User: A phenylalanine stands on a loop of this target, an AA1-like domain-containing protein from Lasiodiplodia. How does a 75-residue minibinder meet it?

Target sequence: MHTTSFLTFFGLAVGTLAAPAPQIPADQASDNILPMEVYNLWWTTKNAIHFFVMDRNTNTTATCEAADVQAQQRYDCDTNARFFFNDDNSVLDIEWTWGKDITGSGTVETPLEIWTCVNATAQFEAGCLAGPLDVPFKIVS

Starting binder: MNRPASLSEQAKVLSLAEQIGRFLAENGGGDGSELIKKVLEAAISIVDWALENDEEIDEVIEFFRSILEELKEQQ

Predicted structure:
Amino acid sequence: MHTTSFLTFFGLAVGTLAAPAPQIPADQASDNILPMEVYNLWWTTKNAIHFFVMDRNTNTTATCEAADVQAQQRYDCDTNARFFFNDDNSVLDIEWTWGKDITGSGTVETPLEIWTCVNATAQFEAGCLAGPLDVPFKIVS
Amino acid sequence: MNRPASLSEQAKVLSLAEQIGRFLAENGGGDGSELIKKVLEAAISIVDWALENDEEIDEVIEFFRSILEELKEQQ
Repeated sequence: MHTTSFLTFFGLAVGTLAAPAPQIPADQASDNILPMEVYNLWWTTKNAIHFFVMDRNTNTTATCEAADVQAQQRYDCDTNARFFFNDDNSVLDIEWTWGKDITGSGTVETPLEIWTCVNATAQFEAGCLAGPLDVPFKIVS
Repeated sequence: MNRPASLSEQAKVLSLAEQIGRFLAENGGGDGSELIKKVLEAAISIVDWALENDEEIDEVIEFFRSILEELKEQQ
């Protein structure tokens, strides 16, 4: 807090994860998978994409990026998750693997109305921002 | 050294700016989608200025984070 440069006024610790990974009683764990959260979606006109996927069941977050997203092509995130967009980029499909054996998946619509777009500047590509979105999930293996 | 913001840096700045704009719109009443867009554009301009003046983008990100925290504390 004492170090001052032009912009170093801060420390922010906001507990958006105030509850630990949503309580999953033993009987709920077999039947209920909490929706995952996709947030900080940023899609540039050079077709690069960035977003986070937060697994509410384990309180784990994956960072997902691709430099030139192709429809129906799967991309790996930095941990556990991978994703693809459908043919017209209106649906995001996410797959998550817990350990070696358990895989879940979910989809969420990404219609044009969720995106807020900004023009290119000297340092920023043109692109669109979206989120947060809830992604209903189910075990598939 | 002037460089473009990375994809992750852009996402972080825009997310914080969107949260600031949303907070202001919600506490001002009504649908504030135009306010949110204006805050996003302002944040981009600040980052462009900072990078042109050799400031670190992490400092800009922390500046926006502190603004958001201060707004939340005023509630």

Advisor: All the structures and outcomes here are computed, and none is measured. The target's Phe124 is surrounded by Gln10, Val13 and Leu14 from the binder's first helix and Ile44 and Val47 from its second. The first helix also covers the target's Trp42 and His50, while the binder's Asp48 hydrogen-bonds to the loop at Thr121 and Gln123.

User: What does S15D/L40S do to the starting design?

Advisor: It ranks better and becomes the current lead. In the first helix, Asp15 rests against the target's Asn40 without Ser15's hydrogen bond, while the binder's Ala11 backbone gains one to that residue. In the second, Leu40 lay against the target's Thr116, whereas Ser40 only grazes Val118 and Leu129. Neither swap can be credited alone.

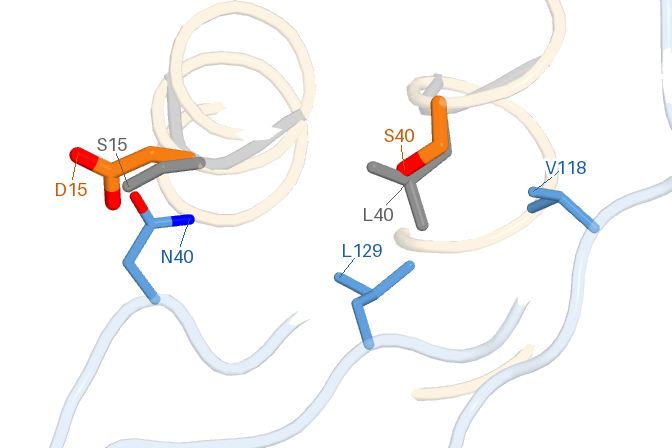
S15D/L40S near the target's Asn40, Val118 and Leu129, with old side chains gray, new ones orange and target residues blue. The close-ups each come from a single predicted structure, whose polar contacts are dashed; the text follows the consensus of the predictions, so the two can differ.

User: And L51F, in the second helix?

Advisor: That is predicted to bind more weakly, so the current lead stands. Both side chains touch the target's Gln123, but the binder shifts, losing side-chain contacts from Gln10 to Trp42, Glu18 to Leu129 and Asp48 to Gln123. The ring may be too bulky here.

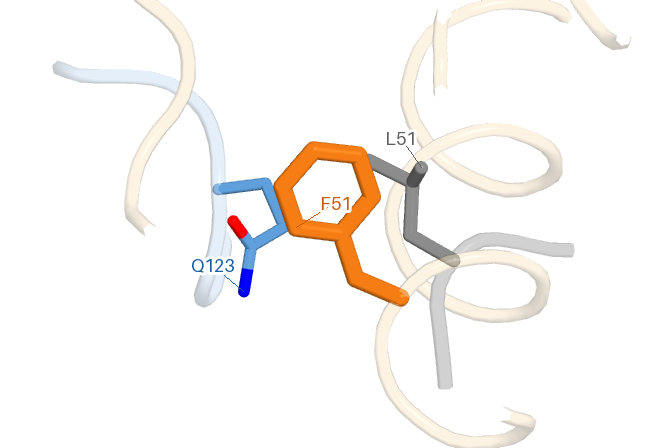
L51F beside the target's Gln123.

User: What about A5L, in the opening loop?

Advisor: It is expected to help, and is carried forward. Ala5 offered only a backbone hydrogen bond to the target's Gln123. Leu5 keeps that and lays its side chain over Gln123 and Phe124. The added nonpolar cover probably outweighs the contact that the binder's Glu41 loses with Val118 as the pose shifts.

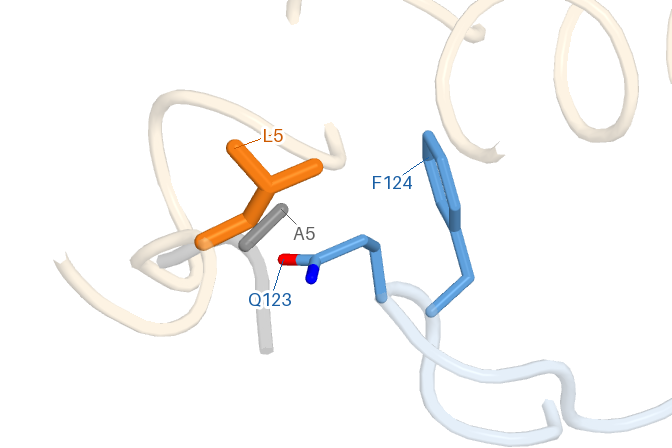
A5L with the target's Gln123 and Phe124.

User: How does E18V/E34L fare?

Advisor: It is far less likely to bind, by the model. Glu18, in the first helix, leans on the target's Leu129, while the shorter Val18 only brushes Leu129 and Gly131. The binder moves, and its Leu7 leaves Glu65. Position 34 has no steady target contact either way, so suspicion falls on Val18, without proof.

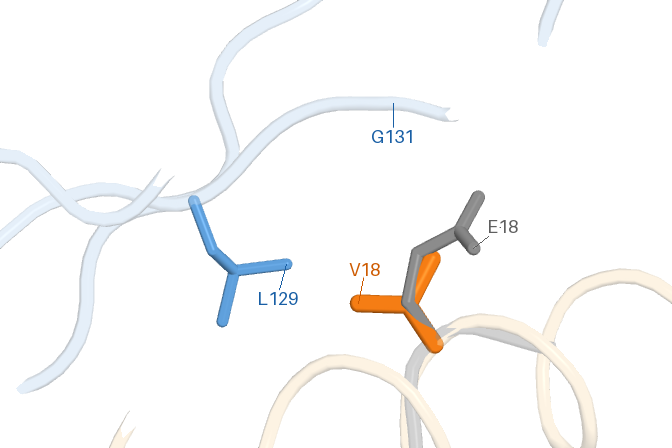
E18V near the target's Leu129 and Gly131.

User: What happens with L7I/D15T?

Advisor: This first-helix pair ranks far worse. Leu7 spans the target's Trp42, Ala48, His50 and Glu65, but Ile7 reaches only Trp42 and Ala48, perhaps because it branches closer to the backbone. Thr15 adds a hydrogen bond to the target's Asn40, yet the shifted binder loses those from Ala11 to Asn40 and Lys37 to the Cys117 backbone.

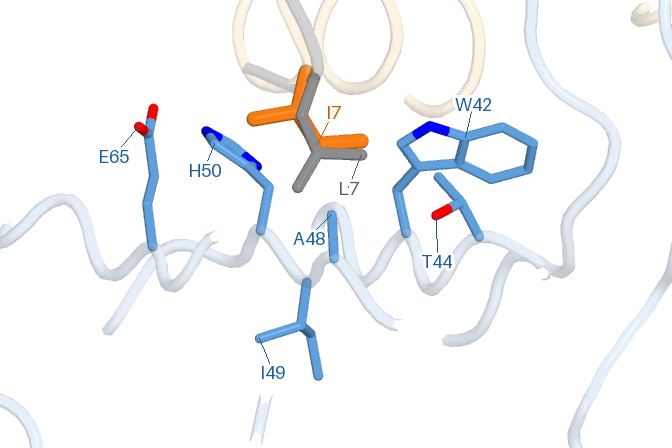
L7I with the target's Trp42, Thr44, Ala48, Ile49, His50 and Glu65.

User: And K37Q/L51V, both in the second helix?

Advisor: The variant is predicted to bind more tightly and takes over as the current lead. Like lysine, Gln37 lies against the target's Thr116 and hydrogen-bonds to the Cys117 backbone. Val51 touches Gln123 as leucine did. These unchanged contacts don't explain the gain, or say which swap provides it.

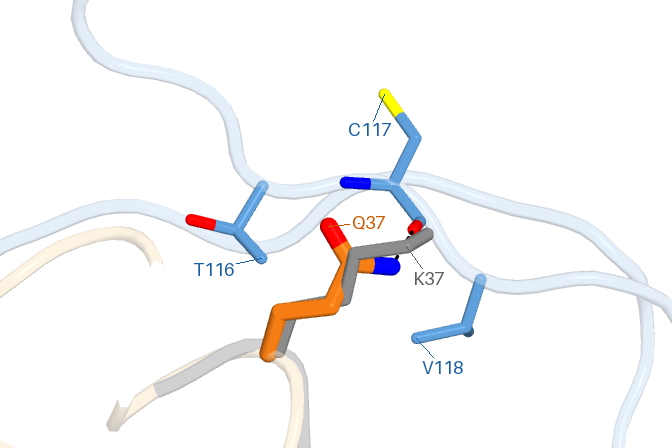
K37Q beside the target's Thr116, Cys117 and Val118.

User: What if S40L restores the original leucine?

Advisor: That is expected to hurt. Leu40 makes fuller contact with the target's Leu129 than serine does, but the binder's Gln37 comes off Thr116 and its Leu7 off Glu65. A small residue here seems to let the rest of the interface settle, so Ser40 stays.

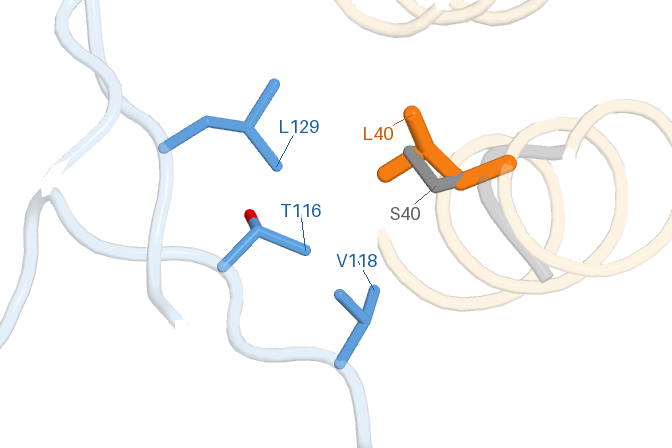
S40L near the target's Thr116, Val118 and Leu129.

User: How about N2L/L14N?

Advisor: It ranks far worse, and the model cannot place the binder reliably. Asn2, in the opening loop, has no steady target contact, whereas Leu14 sits among the target's Trp42, Phe124 and Leu129. Putting a polar amide into that greasy patch is the likelier cause, since burying it costs hydrogen bonds to water.

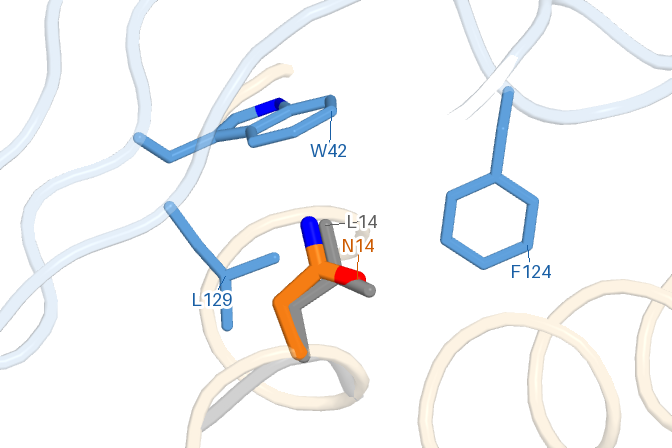
L14N, laid onto the earlier pose, with the target's Trp42, Phe124 and Leu129.

User: And S40L/W49D?

Advisor: The pair is expected to reduce affinity. Again Leu40 meets the target's Leu129 while the binder's Leu7 loses Glu65. Position 49, in the second helix, makes no steady target contact as tryptophan or aspartate. S40L already ranks worse alone, so little can be concluded about W49D.

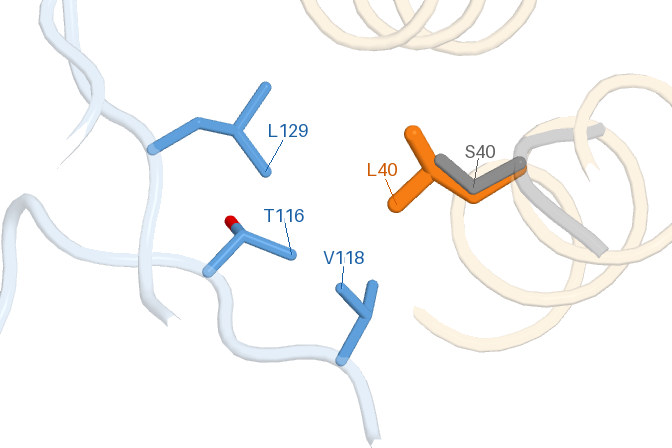
S40L in this variant, with the target's Thr116, Val118 and Leu129.

User: What comes of I44L/D48Y?

Advisor: It is less likely to bind, by the model. Ile44 touches the target's Val118, Thr121 and Phe124, while Leu44 keeps only Phe124. Tyr48 lies against Gln123 but lacks aspartate's hydrogen bonds to Thr121 and the Gln123 backbone. The binder shifts, making new first-helix contacts but pulling Leu5 off the target's loop. Both swaps plausibly loosen the hold there.

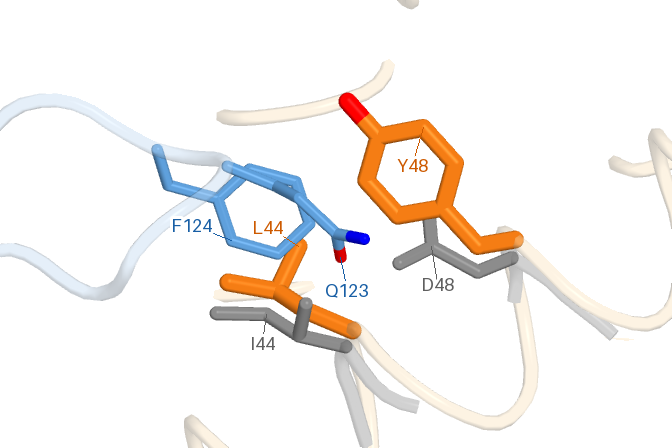
I44L/D48Y beside the target's Gln123 and Phe124.

User: And V13I/D48I?

Advisor: That ranks far worse, with no trustworthy placement of the binder. In the current lead, Val13 touches the target's Phe124, and Asp48 bonds to Thr121 and Gln123. An isoleucine side chain cannot form those hydrogen bonds, and a larger residue at 13 may crowd the ring. Either could be responsible.

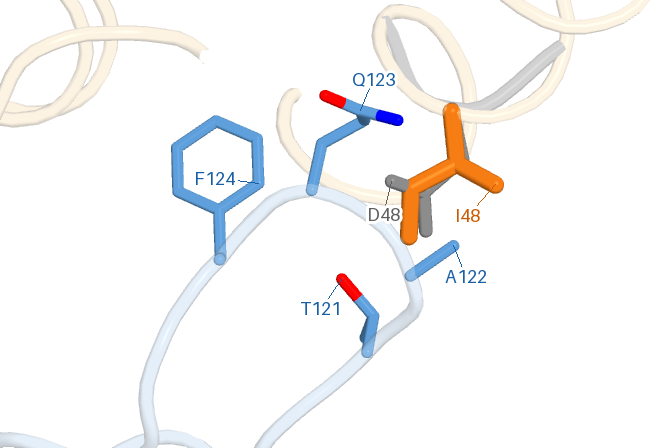
D48I, laid onto the earlier pose, with the target's Thr121, Ala122, Gln123 and Phe124.

User: What does S6P/S33Q do?

Advisor: It is expected to enhance affinity and becomes the current lead. Ser33, in the second helix, had no steady target contact, but the longer Gln33 hydrogen-bonds to the backbone of Glu113 and Trp115. Pro6, like serine, makes no steady contact, though it may stiffen the opening loop. There the binder's Pro4 now meets Gln123, Phe124 and Glu125, while Leu5's backbone bond to Gln123 slips. The credit cannot be divided.

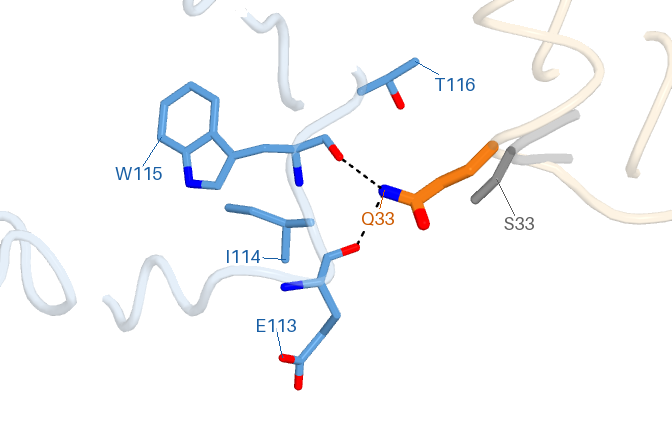
S33Q with the target's Glu113, Ile114, Trp115 and Thr116.

User: How does S8E/E18I compare?

Advisor: It is predicted to bind more weakly. Ser8 only skims the target's His50 and Glu65, whereas Glu8 settles against His50 and Phe52. Ile18 keeps Leu129 and adds Thr116. However, the binder's Leu5 loses Phe124, and its Leu7 loses Ala48 and His50. The new contacts appear to displace more useful ones.

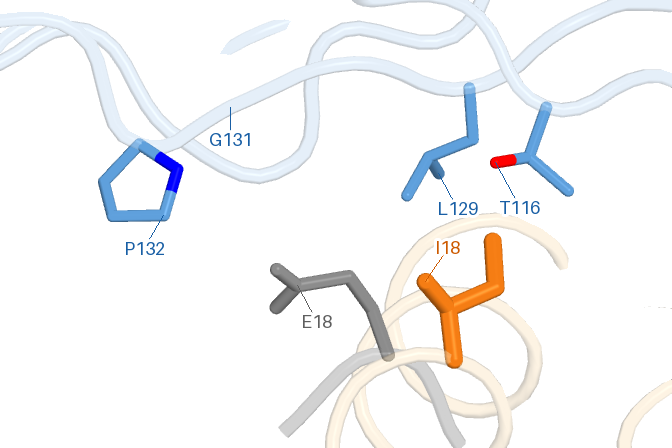
E18I near the target's Thr116, Leu129, Gly131 and Pro132.

User: What about A11S/L14V, in the first helix?

Advisor: This ranks far worse. Ser11 still touches the target's Trp42 and His50 and hydrogen-bonds to His50, but Ala11's backbone bond to Asn40 is gone. Val14 keeps Trp42 and Phe124 and also touches Leu129. Elsewhere, the binder's Pro4 leaves Gln123 and Phe124, and Leu7 leaves Glu65. The pair may subtly reseat the helix.

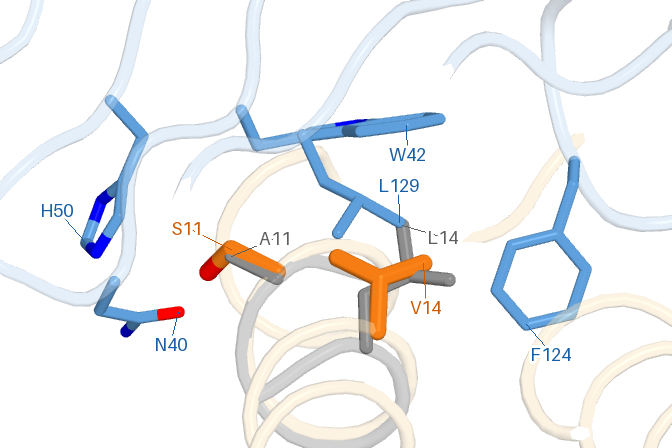
A11S/L14V with the target's Asn40, Trp42, His50, Phe124 and Leu129.

User: And A11S/L16I?

Advisor: It is much less likely to bind, by the model. Ser11 again bonds to the target's His50 instead of Asn40, and this time loses Trp42 too. The binder's Leu7 again leaves Glu65. Position 16 has no steady target contact with either residue. The shared serine is the natural suspect, perhaps too polar for this snug spot, although it is never tested alone.

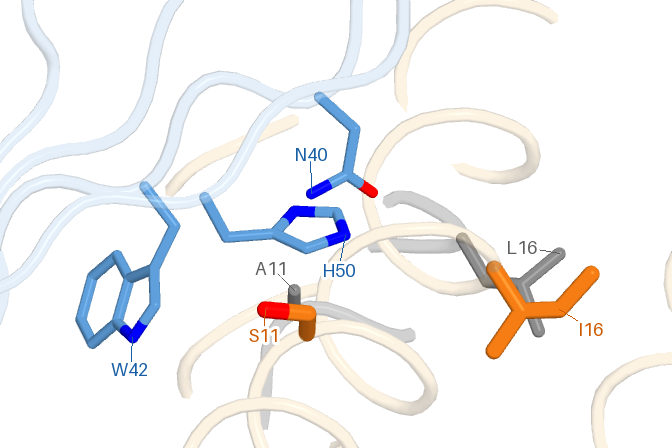
A11S from the A11S/L16I variant, beside the target's Asn40, Trp42 and His50.

User: What is the result for Q10M/R22A?

Advisor: It ranks far worse, and the binder's position becomes uncertain. Gln10 lies against the target's Trp42 and Phe124 and hydrogen-bonds to Trp42 and the Glu125 backbone. Arg22, farther along the same helix, bonds to the Gly131 backbone and touches Pro132. Methionine and alanine lack those polar groups, so two anchors probably go at once.

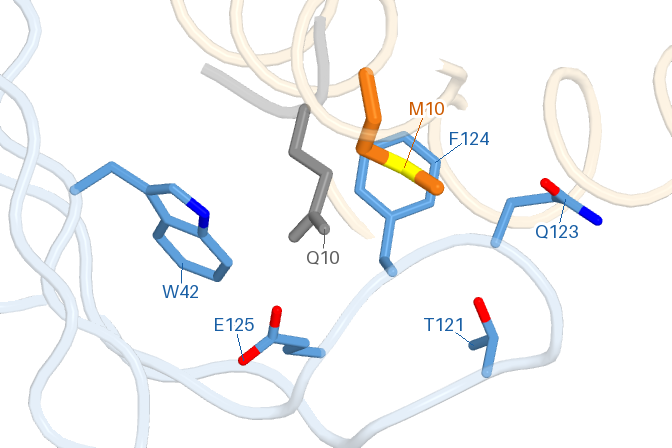
Q10M, laid onto the earlier pose, with the target's Trp42, Thr121, Gln123, Phe124 and Glu125.

User: And E18I by itself?

Advisor: It is predicted to bind much more weakly. Ile18 adds the target's Thr116 to Leu129, but the binder loses hydrogen bonds from Arg22 to Gly131 and Gln33 to Glu113, and Leu7's contact with Ala48. As with valine, a branched nonpolar residue seems a poor substitute for flexible, charged glutamate. The milder drop with S8E/E18I hints that Glu8 partly compensates.

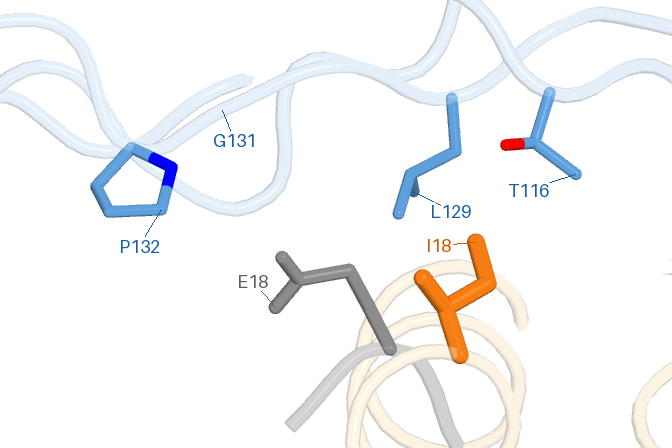
E18I alone, with the target's Thr116, Leu129, Gly131 and Pro132.

User: Which design comes out best overall?

Advisor: The one carrying A5L/S6P/S15D/S33Q/K37Q/L40S/L51V. It ranks far better than the start, and its interface is predicted with confidence.

Final binder: MNRPLPLSEQAKVLDLAEQIGRFLAENGGGDGQELIQKVSEAAISIVDWAVENDEEIDEVIEFFRSILEELKEQQ

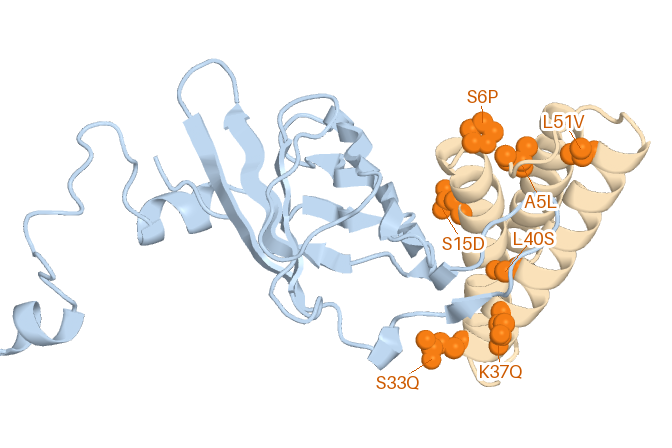
The final complex, with the target pale blue, the binder pale orange and side chains that differ from the start as orange spheres.

User: So what does this target want from a binder?

Advisor: The predictions favor nonpolar cover for the target's Phe124, supplied by the binder's Pro4, Leu5, Val13, Leu14, Ile44 and Val47. Over the target's Trp42 and His50, they favor leucine at binder position 7 and a small alanine at 11.

Around that core, they favor hydrogen-bonding side chains, often paired with the target's backbone: Gln10 with Trp42 and Glu125, Arg22 with Gly131, Gln33 with Glu113 and Trp115, Gln37 with Cys117, and Asp48 with Thr121 and Gln123. Binder position 18 does best as glutamate, 40 as a small serine and 51 as a modest aliphatic residue.

Single swaps argue against isoleucine at 18, leucine at 40 and phenylalanine at 51. Paired swaps argue, less firmly, against polar residues at 11 or 14, isoleucine at 7, and removing the hydrogen-bonding groups at 10, 22 or 48. In these models, an added contact often fails to help when it unseats existing ones.